# Substitutions in a nanobody against a YbjN domain-containing protein

Our target was a YbjN domain-containing protein from Actinomycetota.

Target sequence: MSDALDPAQLAELERSIDGWLAELLNEYDHIAAVDRDEGDVIRWYVRMIGEEKDFTTVWMTLGQRTLRYETYVMPAPEENERALYENLLRRNEKLTGVHFSIGGEDAVFLRGEMATHLVDKDDIDRILGTVYATVEQCFRSLLAIGFASKFSGN

Starting nanobody, numbered sequentially rather than by an antibody scheme: QVQLVESGGGVVQTGDSLMLSCTVSGHTLNTYVPGWFRQTPRKQREFVAAIYWKYDITIYGNSVKGRFTVSRDNAKNMVYLRMNSLKPEDTAVYFCAVNLGDLGPYFEPQAYDYWGQGTQVTVSS

A model of the two together, with the target as the first chain:
Amino acid sequence: MSDALDPAQLAELERSIDGWLAELLNEYDHIAAVDRDEGDVIRWYVRMIGEEKDFTTVWMTLGQRTLRYETYVMPAPEENERALYENLLRRNEKLTGVHFSIGGEDAVFLRGEMATHLVDKDDIDRILGTVYATVEQCFRSLLAIGFASKFSGN
Amino acid sequence: QVQLVESGGGVVQTGDSLMLSCTVSGHTLNTYVPGWFRQTPRKQREFVAAIYWKYDITIYGNSVKGRFTVSRDNAKNMVYLRMNSLKPEDTAVYFCAVNLGDLGPYFEPQAYDYWGQGTQVTVSS
């Protein structure tokens, strides 16, 4: 069951997410910063520090019906596009709550969404952890496929 | 305080080459993602090129791919854009920009924290 939040409920959830992200920032060493969008959109930028990908920033956008989250993974591949896209599709079969997709400039994104009325701190924690782990596990492999000439053939 | 200063713009003819430079101060180049954008007289800001930090992967907008080359010199804290086979439609103000960390996709202006003042490139037919 999915219900849209009214403005007061949305403002309360916004304050809750602010607090939860502040707690997670203190709890995890790899969460480096949480910033807010300056405009009308309710959005957080959660910057995480990784070993394989130096930074993974999650954009979290709160709407009346859905919390949407995404991170930019890598540029559009220069080569081996078929192999890369097959790899991404096969990874999607193993993922829960997130999926790879092609976005602007044919860049690769990792995206997901959930019903706004269901969101709690454990959900925010899980979203950030899932995105972080997924990017750390796949980033170098995906670059090695889509930019193979940069990683071999000297 | 990060400052970016572009140089090397000018008036050239169709088919010519030109190299733009961007001097970065206040931070070392090895901690951020540099990119180039251009803005035409009709005010559309267009992605031109970027360098993906760790692996020196270069990315280009479709209209310049094969003609332009982006590079950097970490020791001099400089970013370059070599533009070959210039066309009248390349006429624009070219901006250097940097992104401290990966705040978003390289092709979106809002992913970049700091911008230069721009340098004019005019390509005569």
């Amino acid at each position: 069951m999915s219900d849209a939040l009214d403005p007061a409920q949305l403002a309360e959830l916004e304050r809750s997410i602010d607090g939860w992200l502040a707690e997670l920032l203190n709890e995890y060493d790899h969460i480096a910063a949480v910033d807010r969008d300056e405009g009308d959109v309710i959005r957080w930028y959660v910057r995480m520090i990784g070993e394989e990908k130096d930074f993974t920033t999650v954009w979290m956008t709160l709407g009346q019906r859905t919390l949407r989250y995404e991170t930019y993974v890598m540029p559009a591949p220069e080569e081996n596009e078929r192999a890369l896209y097959e790899n991404l599709l096969r990874r999607n079969e193993k993922l829960t709550g997130v999926h790879f997709s092609i976005g602007g400039e044919d860049a690769v994104f990792l995206r997901g969404e959930m019903a706004t009325h269901l969101v709690d701190k454990d959900d925010i924690d899980r979203i950030l952890g899932t995105v972080y782990a997924t990017v750390e596990q796949c980033f170098r492999s995906l670059l090695a496929i889509g930019f193979a000439s940069k990683f071999s053939g000297n | 305080q990060v400052q970016l200063v572009e140089s090397g713009g000018g008036v050239v003819q169709t088919g010519d080459s030109l190299m733009l430079s961007c001097t970065v101060s206040g931070h070392t180049l090895n901690t951020y993602v540099p990119g180039w954008f251009r803005q035409t007289p009709r005010k559309q800001r267009e992605f031109v090129a970027a360098i993906y930090w760790k692996y020196d992967i270069t990315i280009y907008g479709n209209s310049v791919k094969g003609r332009f080359t982006v590079s950097r010199d970490n020791a001099k804290n400089m970013v370059y854009l070599r533009m070959n086979s210039l066309k009248p439609e390349d006429t624009a103000v070219y901006f250097c920009a940097v992104n401290l960390g990966d705040l978003g996709p390289y092709f979106e202006p809002q992913a970049y924290d700091y911008w230069g003042q721009g340098t004019q490139v005019t390509v005569s037919s």

Every structure and binding outcome here was computed, not measured.

## 1. D102P

We began in CDR3, where Asp102 made a salt bridge to target Lys53, rested against Phe55 and formed a backbone hydrogen bond to Thr57. Binding-wise, the D102P variant was predicted to be improved, and it became our template for further substitutions. Proline kept the Phe55 and Thr57 contacts, while binder Gly101 gained a backbone hydrogen bond to target Arg47 and binder Tyr52 left target Tyr72. Perhaps loop shape outweighed the lost salt bridge.

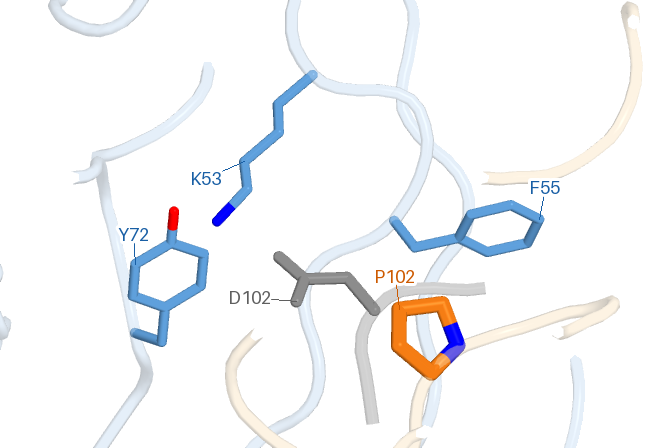
D102P beside target Lys53, Phe55 and Tyr72, with the old side chain gray, the new orange and target residues blue. In every panel, a dashed line is a polar contact in that particular model; the description keeps to bonds found in a majority of the models.

## 2. T58P+Q110K

Thr58 in CDR2 grazed target Glu78 and Lys150, and Gln110 in CDR3 lay against Trp59. The change seemed to hurt predicted binding badly, so the template stayed. Pro58 met target Lys150, while Lys110 hydrogen-bonded to Tyr45 but approached the positively charged Arg43. Either backbone strain from proline or charge repulsion could have contributed.

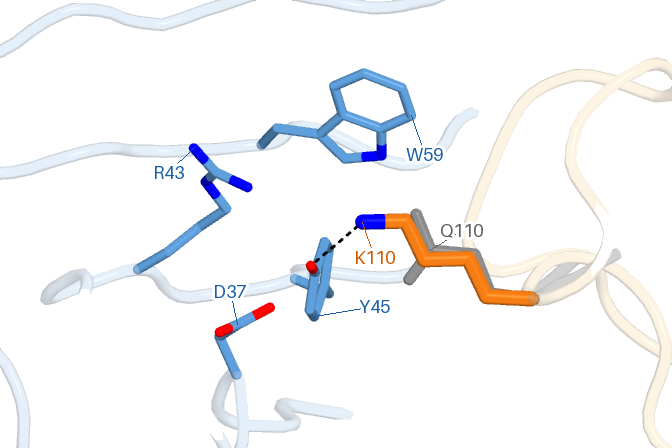
Q110K with target Asp37, Arg43, Tyr45 and Trp59.

## 3. T31I+P102E

Thr31 in CDR1 had no lasting partner, whereas Pro102 touched target Phe55 and Thr57. What this pair produced was essentially unaltered predicted binding, and it was not kept. Glu102 preserved the Thr57 bond but lost Phe55, while binder Tyr32 picked up target Asp54 and Phe55, possibly compensating.

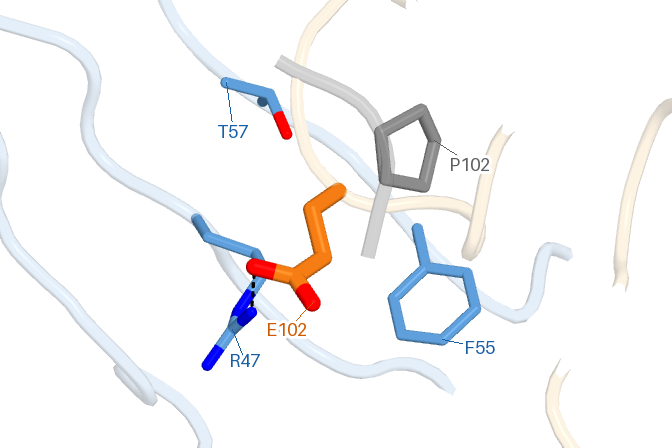
P102E with target Arg47, Phe55 and Thr57.

## 4. Y106R

Tyr106 in CDR3 sat against target Tyr72 and Pro75. Compared with the template, the variant's predicted binding was judged far worse. It could not be placed reliably on the target, suggesting that a flexible, charged chain was a poor substitute for an aromatic ring against those two rings.

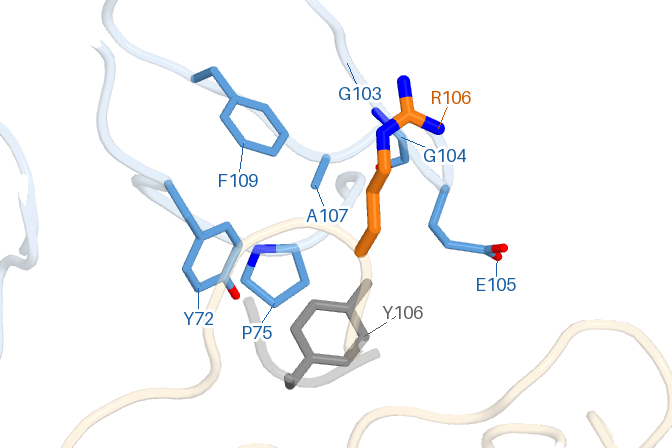
Y106R laid onto the template's pose, near target Tyr72, Pro75 and Glu105.

## 5. Y55H+L100G+P105D+F107W

Tyr55 in CDR2 contacted target Phe139, Leu143 and Phe151. In CDR3, Leu100 brushed target Phe55, Pro105 met Tyr72 and Phe109, and Phe107 covered target Gly104 and Glu105. Binding-wise, the variant was predicted to be severely impaired, with no dependable placement. Several nonpolar contacts were disturbed together, so we could not blame any one substitution.

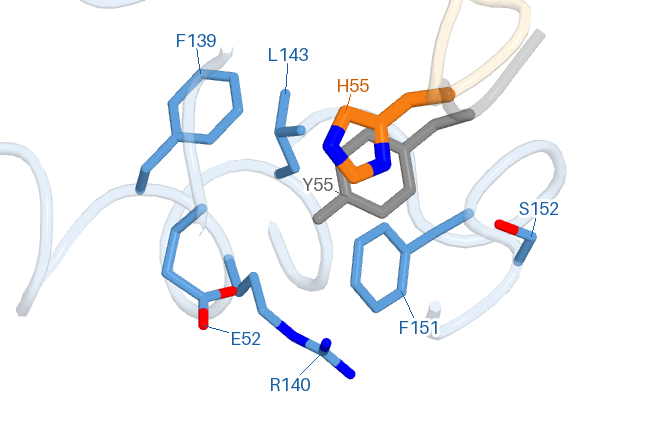
Y55H with target Phe139, Arg140, Leu143 and Phe151.

## 6. P105E

Here Pro105, the neighbor of target Tyr72 and Phe109, changed alone. The substitution seemed to hurt greatly, and the prediction gave no trustworthy binding geometry. Glutamate probably put a charge against an aromatic surface while also removing proline's constraint on the loop.

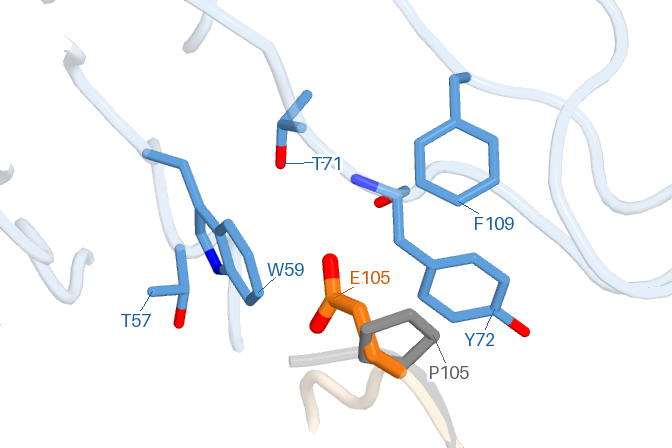
P105E laid onto the template's pose, near target Trp59, Tyr72 and Phe109.

## 7. Y52L+I57S+T58E+F107Y

In CDR2, Tyr52 hydrogen-bonded to target Asp54's backbone and touched Phe139, Ile57 met Leu143 and Phe147, and Thr58 skimmed Glu78 and Lys150. Phe107 lay over target Gly104 and Glu105. What these substitutions produced was far weaker predicted binding. No convincing arrangement emerged; losing Ile57's hydrophobic contacts was one possible cause among several.

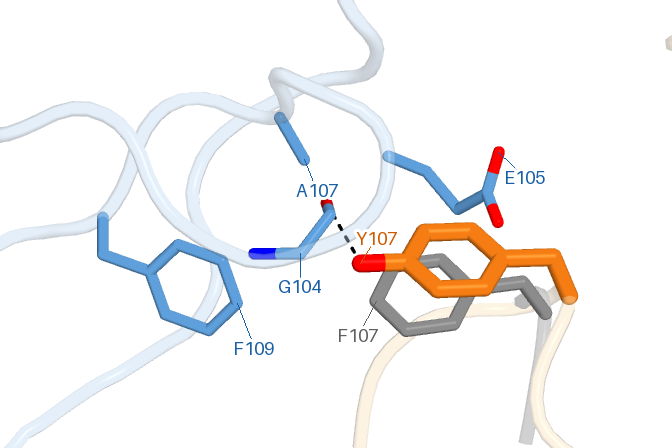
F107Y with target Gly104, Glu105 and Phe109.

## 8. G104Y

The binder's own Gly104, in CDR3, only grazed target Trp59. Against the template, the variant's computed binding was judged far worse. Tyr104 reached target Tyr45 and Trp59, and binder Pro105 also met Trp59, but binder Leu103 lost Tyr45. The large ring may have displaced a more useful neighbor.

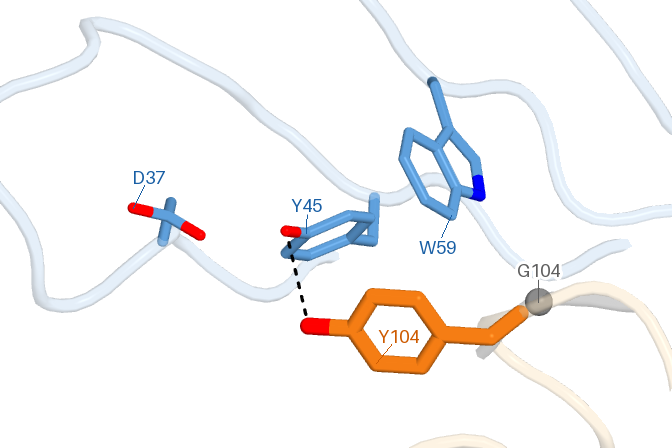
G104Y with target Asp37, Tyr45 and Trp59.

## 9. G101V+Q110F

Gly101 offered its backbone to target Arg47, and Gln110 leaned on Trp59. Binding-wise, this variant was predicted to be impaired, leaving D102P as the template. Val101 met target Phe55 instead of Arg47, and Phe110 contacted Tyr45 and Trp59. The extra nonpolar contact perhaps failed to repay the lost hydrogen bond.

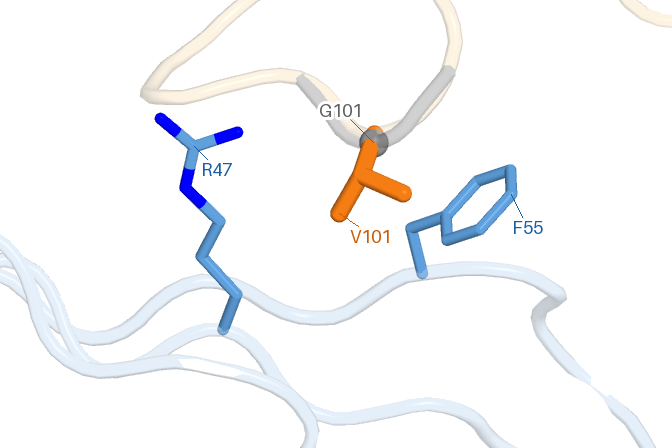
G101V with target Arg47 and Phe55.

## 10. P34L+Y52E+P102E+Q110K

Pro34 in CDR1 had no regular target partner. Tyr52 touched target Asp54 and Phe139, Pro102 touched Phe55 and Thr57, and Gln110 touched Trp59. The change seemed to help predicted binding, giving us a new template.

Glu102 kept both contacts and added a salt bridge to target Arg47, while Lys110 paired with Asp37, though still near Arg43. Leu34 and Glu52 made no persistent contact, and binder Leu103 left Arg47. The salt bridges plausibly helped, but P102E and Q110K had each appeared earlier without a gain, so context apparently mattered.

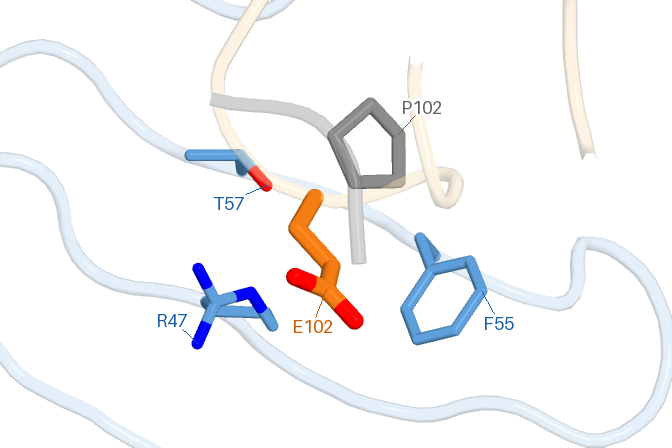
P102E beside target Arg47, Phe55 and Thr57.

## 11. L29S+N99A

Neither Leu29 in CDR1 nor Asn99 in CDR3 consistently touched the target. What the pair produced was tighter predicted binding, and both were carried forward. The new residues also stayed off the interface, although binder Leu103 regained target Arg47. Direct contacts did not explain this; an effect on loop shape was possible.

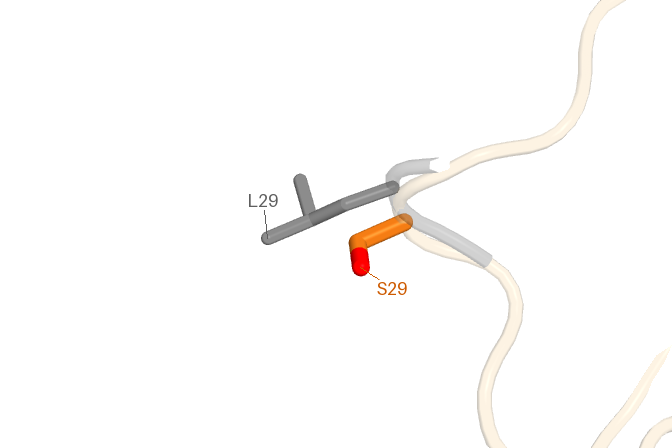
L29S, with no target residue near enough to draw.

## 12. G104E+Y106T

Binder Gly104 lightly touched target Trp59 and Tyr72, while Tyr106 rested on Tyr72, Pro75 and Glu105. Set against the template, the variant's predicted binding was judged far worse. Glu104 hardly reached Trp59, Thr106 traded the ring's packing for a hydrogen bond to Tyr72, and binder Leu103 lost target Tyr45 and Arg47. This fitted a need for the ring at 106, though either substitution could have done the damage.

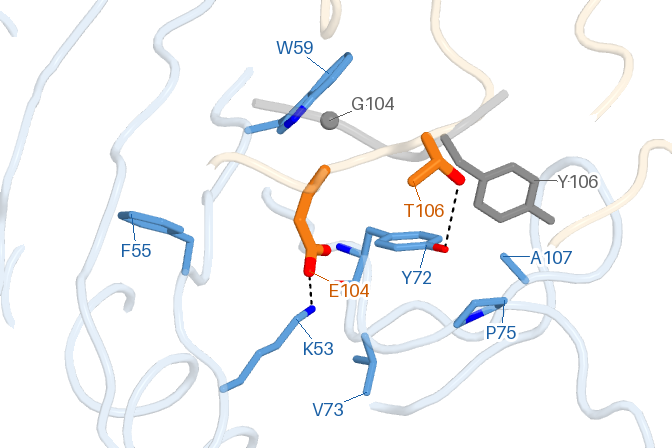
G104E+Y106T with target Trp59, Tyr72 and Pro75.

## 13. Y55A

By now, Tyr55 hydrogen-bonded to target Arg140 and nestled against Leu143 and Phe151. Binding-wise, the Y55A variant was predicted to be impaired. Alanine held none of these contacts, presumably being too short to reach this helical patch.

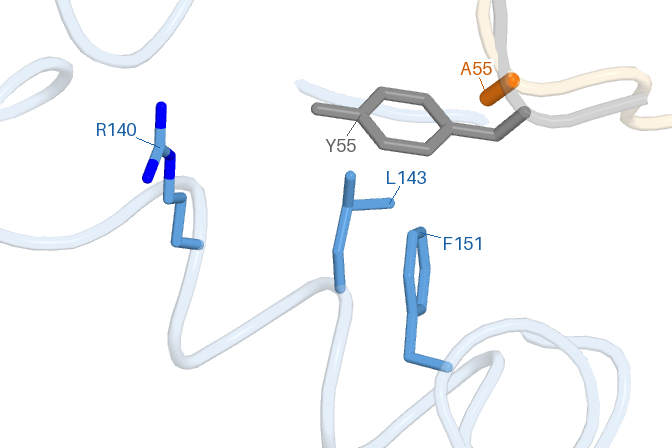
Y55A with target Arg140, Leu143 and Phe151.

## 14. G104L

We returned to binder Gly104, at the edge of target Trp59 and Tyr72. The G104L change seemed to hurt predicted binding. Leu104 and Pro105 both met Trp59, but binder Lys110 lost its bonds to target Asp37 and Tyr45. Once again, bulk here appeared to unsettle a neighbor.

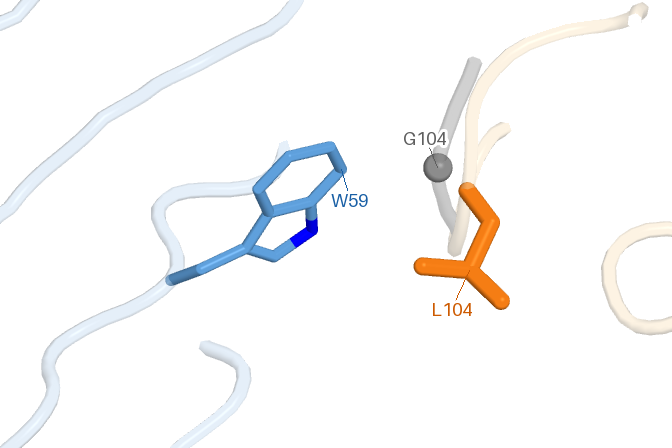
G104L with target Trp59.

## 15. F107T

Phe107 spanned target Gly104, Glu105 and Phe109. What F107T produced was far weaker predicted binding. Threonine retained only Glu105, and binder Glu102, Leu103 and Lys110 also lost contacts, suggesting that the ring had helped seat the whole loop.

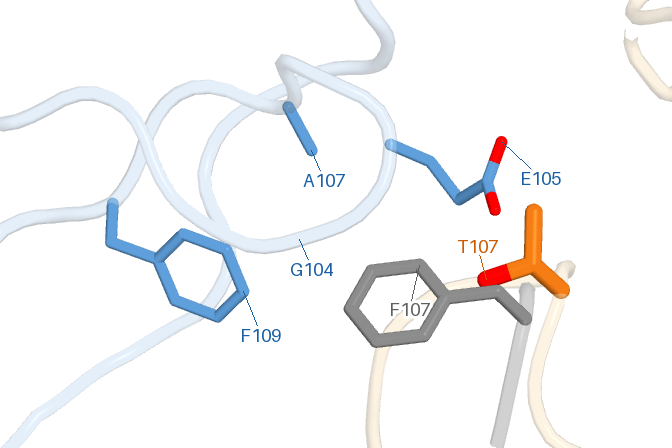
F107T with target Gly104, Glu105 and Phe109.

## 16. G104A

The template, still design 11, had Gly104 just brushing target Trp59 and Tyr72. Compared with it, G104A was judged better in predicted binding and became the template. Alanine settled against Trp59 while binder Lys110 kept its bonds and no longer sat close to target Arg43. A methyl group apparently fitted where larger side chains had not.

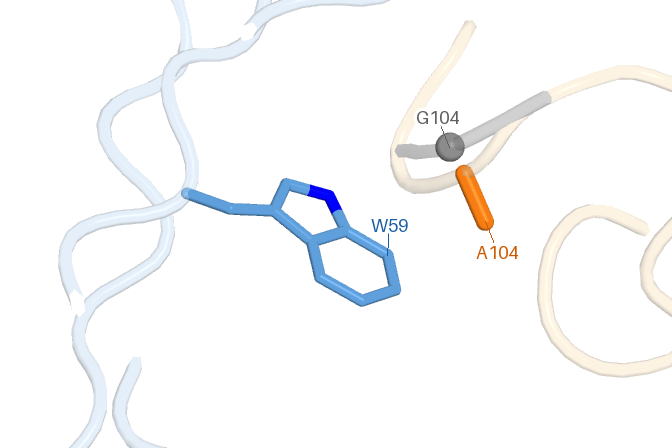
G104A with target Trp59.

## 17. K54Y+L103F+F107Y+K110F

Lys54 in CDR2 formed a salt bridge with target Asp54. Leu103 contacted target Tyr45, Arg47 and Trp59; Phe107 covered Gly104, Glu105 and Phe109; and Lys110 engaged Asp37, Tyr45 and Trp59. Binding-wise, the variant was predicted to be severely impaired, and it was dropped. The binder shifted, putting Phe103 against target Pro75, Phe139 and Leu143. The salt bridges from binder positions 54, 102 and 110 vanished, which probably contributed.

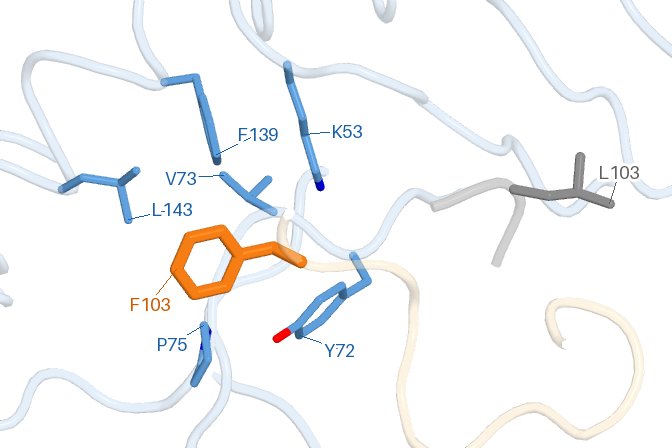
L103F with the template laid onto the new pose, near target Pro75, Phe139 and Leu143.

## What the predictions favored

Design 16 was the overall best, predicted to bind far better than the start, with a confidently modeled interface. It carried L29S+P34L+Y52E+N99A+D102E+G104A+Q110K.

Final sequence: QVQLVESGGGVVQTGDSLMLSCTVSGHTSNTYVLGWFRQTPRKQREFVAAIEWKYDITIYGNSVKGRFTVSRDNAKNMVYLRMNSLKPEDTAVYFCAVALGELAPYFEPKAYDYWGQGTQVTVSS

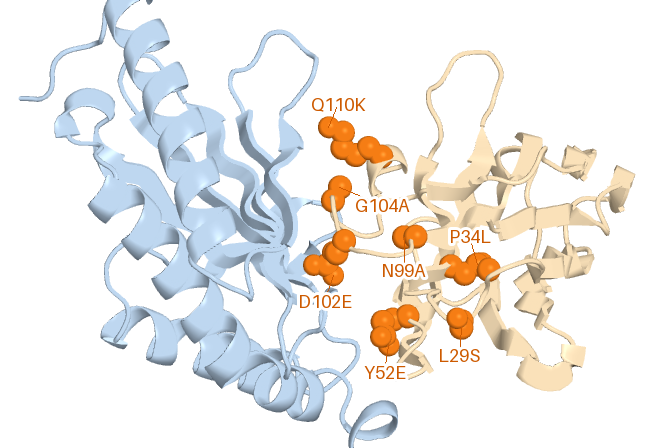
The final complex, with the target pale blue, the binder pale orange and side chains differing from the start as orange spheres.

So what did this target want? The predictions favored a nonpolar CDR3 core: Pro105 and aromatic Tyr106 and Phe107 over the target surface around Tyr72, Pro75 and Phe109, with Leu103 on Tyr45 and Arg47 and a small alanine at 104 against Trp59. In CDR2, they favored aromatic Tyr55, alongside hydrophobic Ile57, on the patch around target Leu143.

Around that core, the best model paired binder Lys54, Glu102 and Lys110 with target Asp54, Lys53 and Asp37, although no design isolated those residues' contributions. The predictions argued against bulk at 104, charge at 105 or 106, and exchanging the rings at 55 or 107 for small side chains.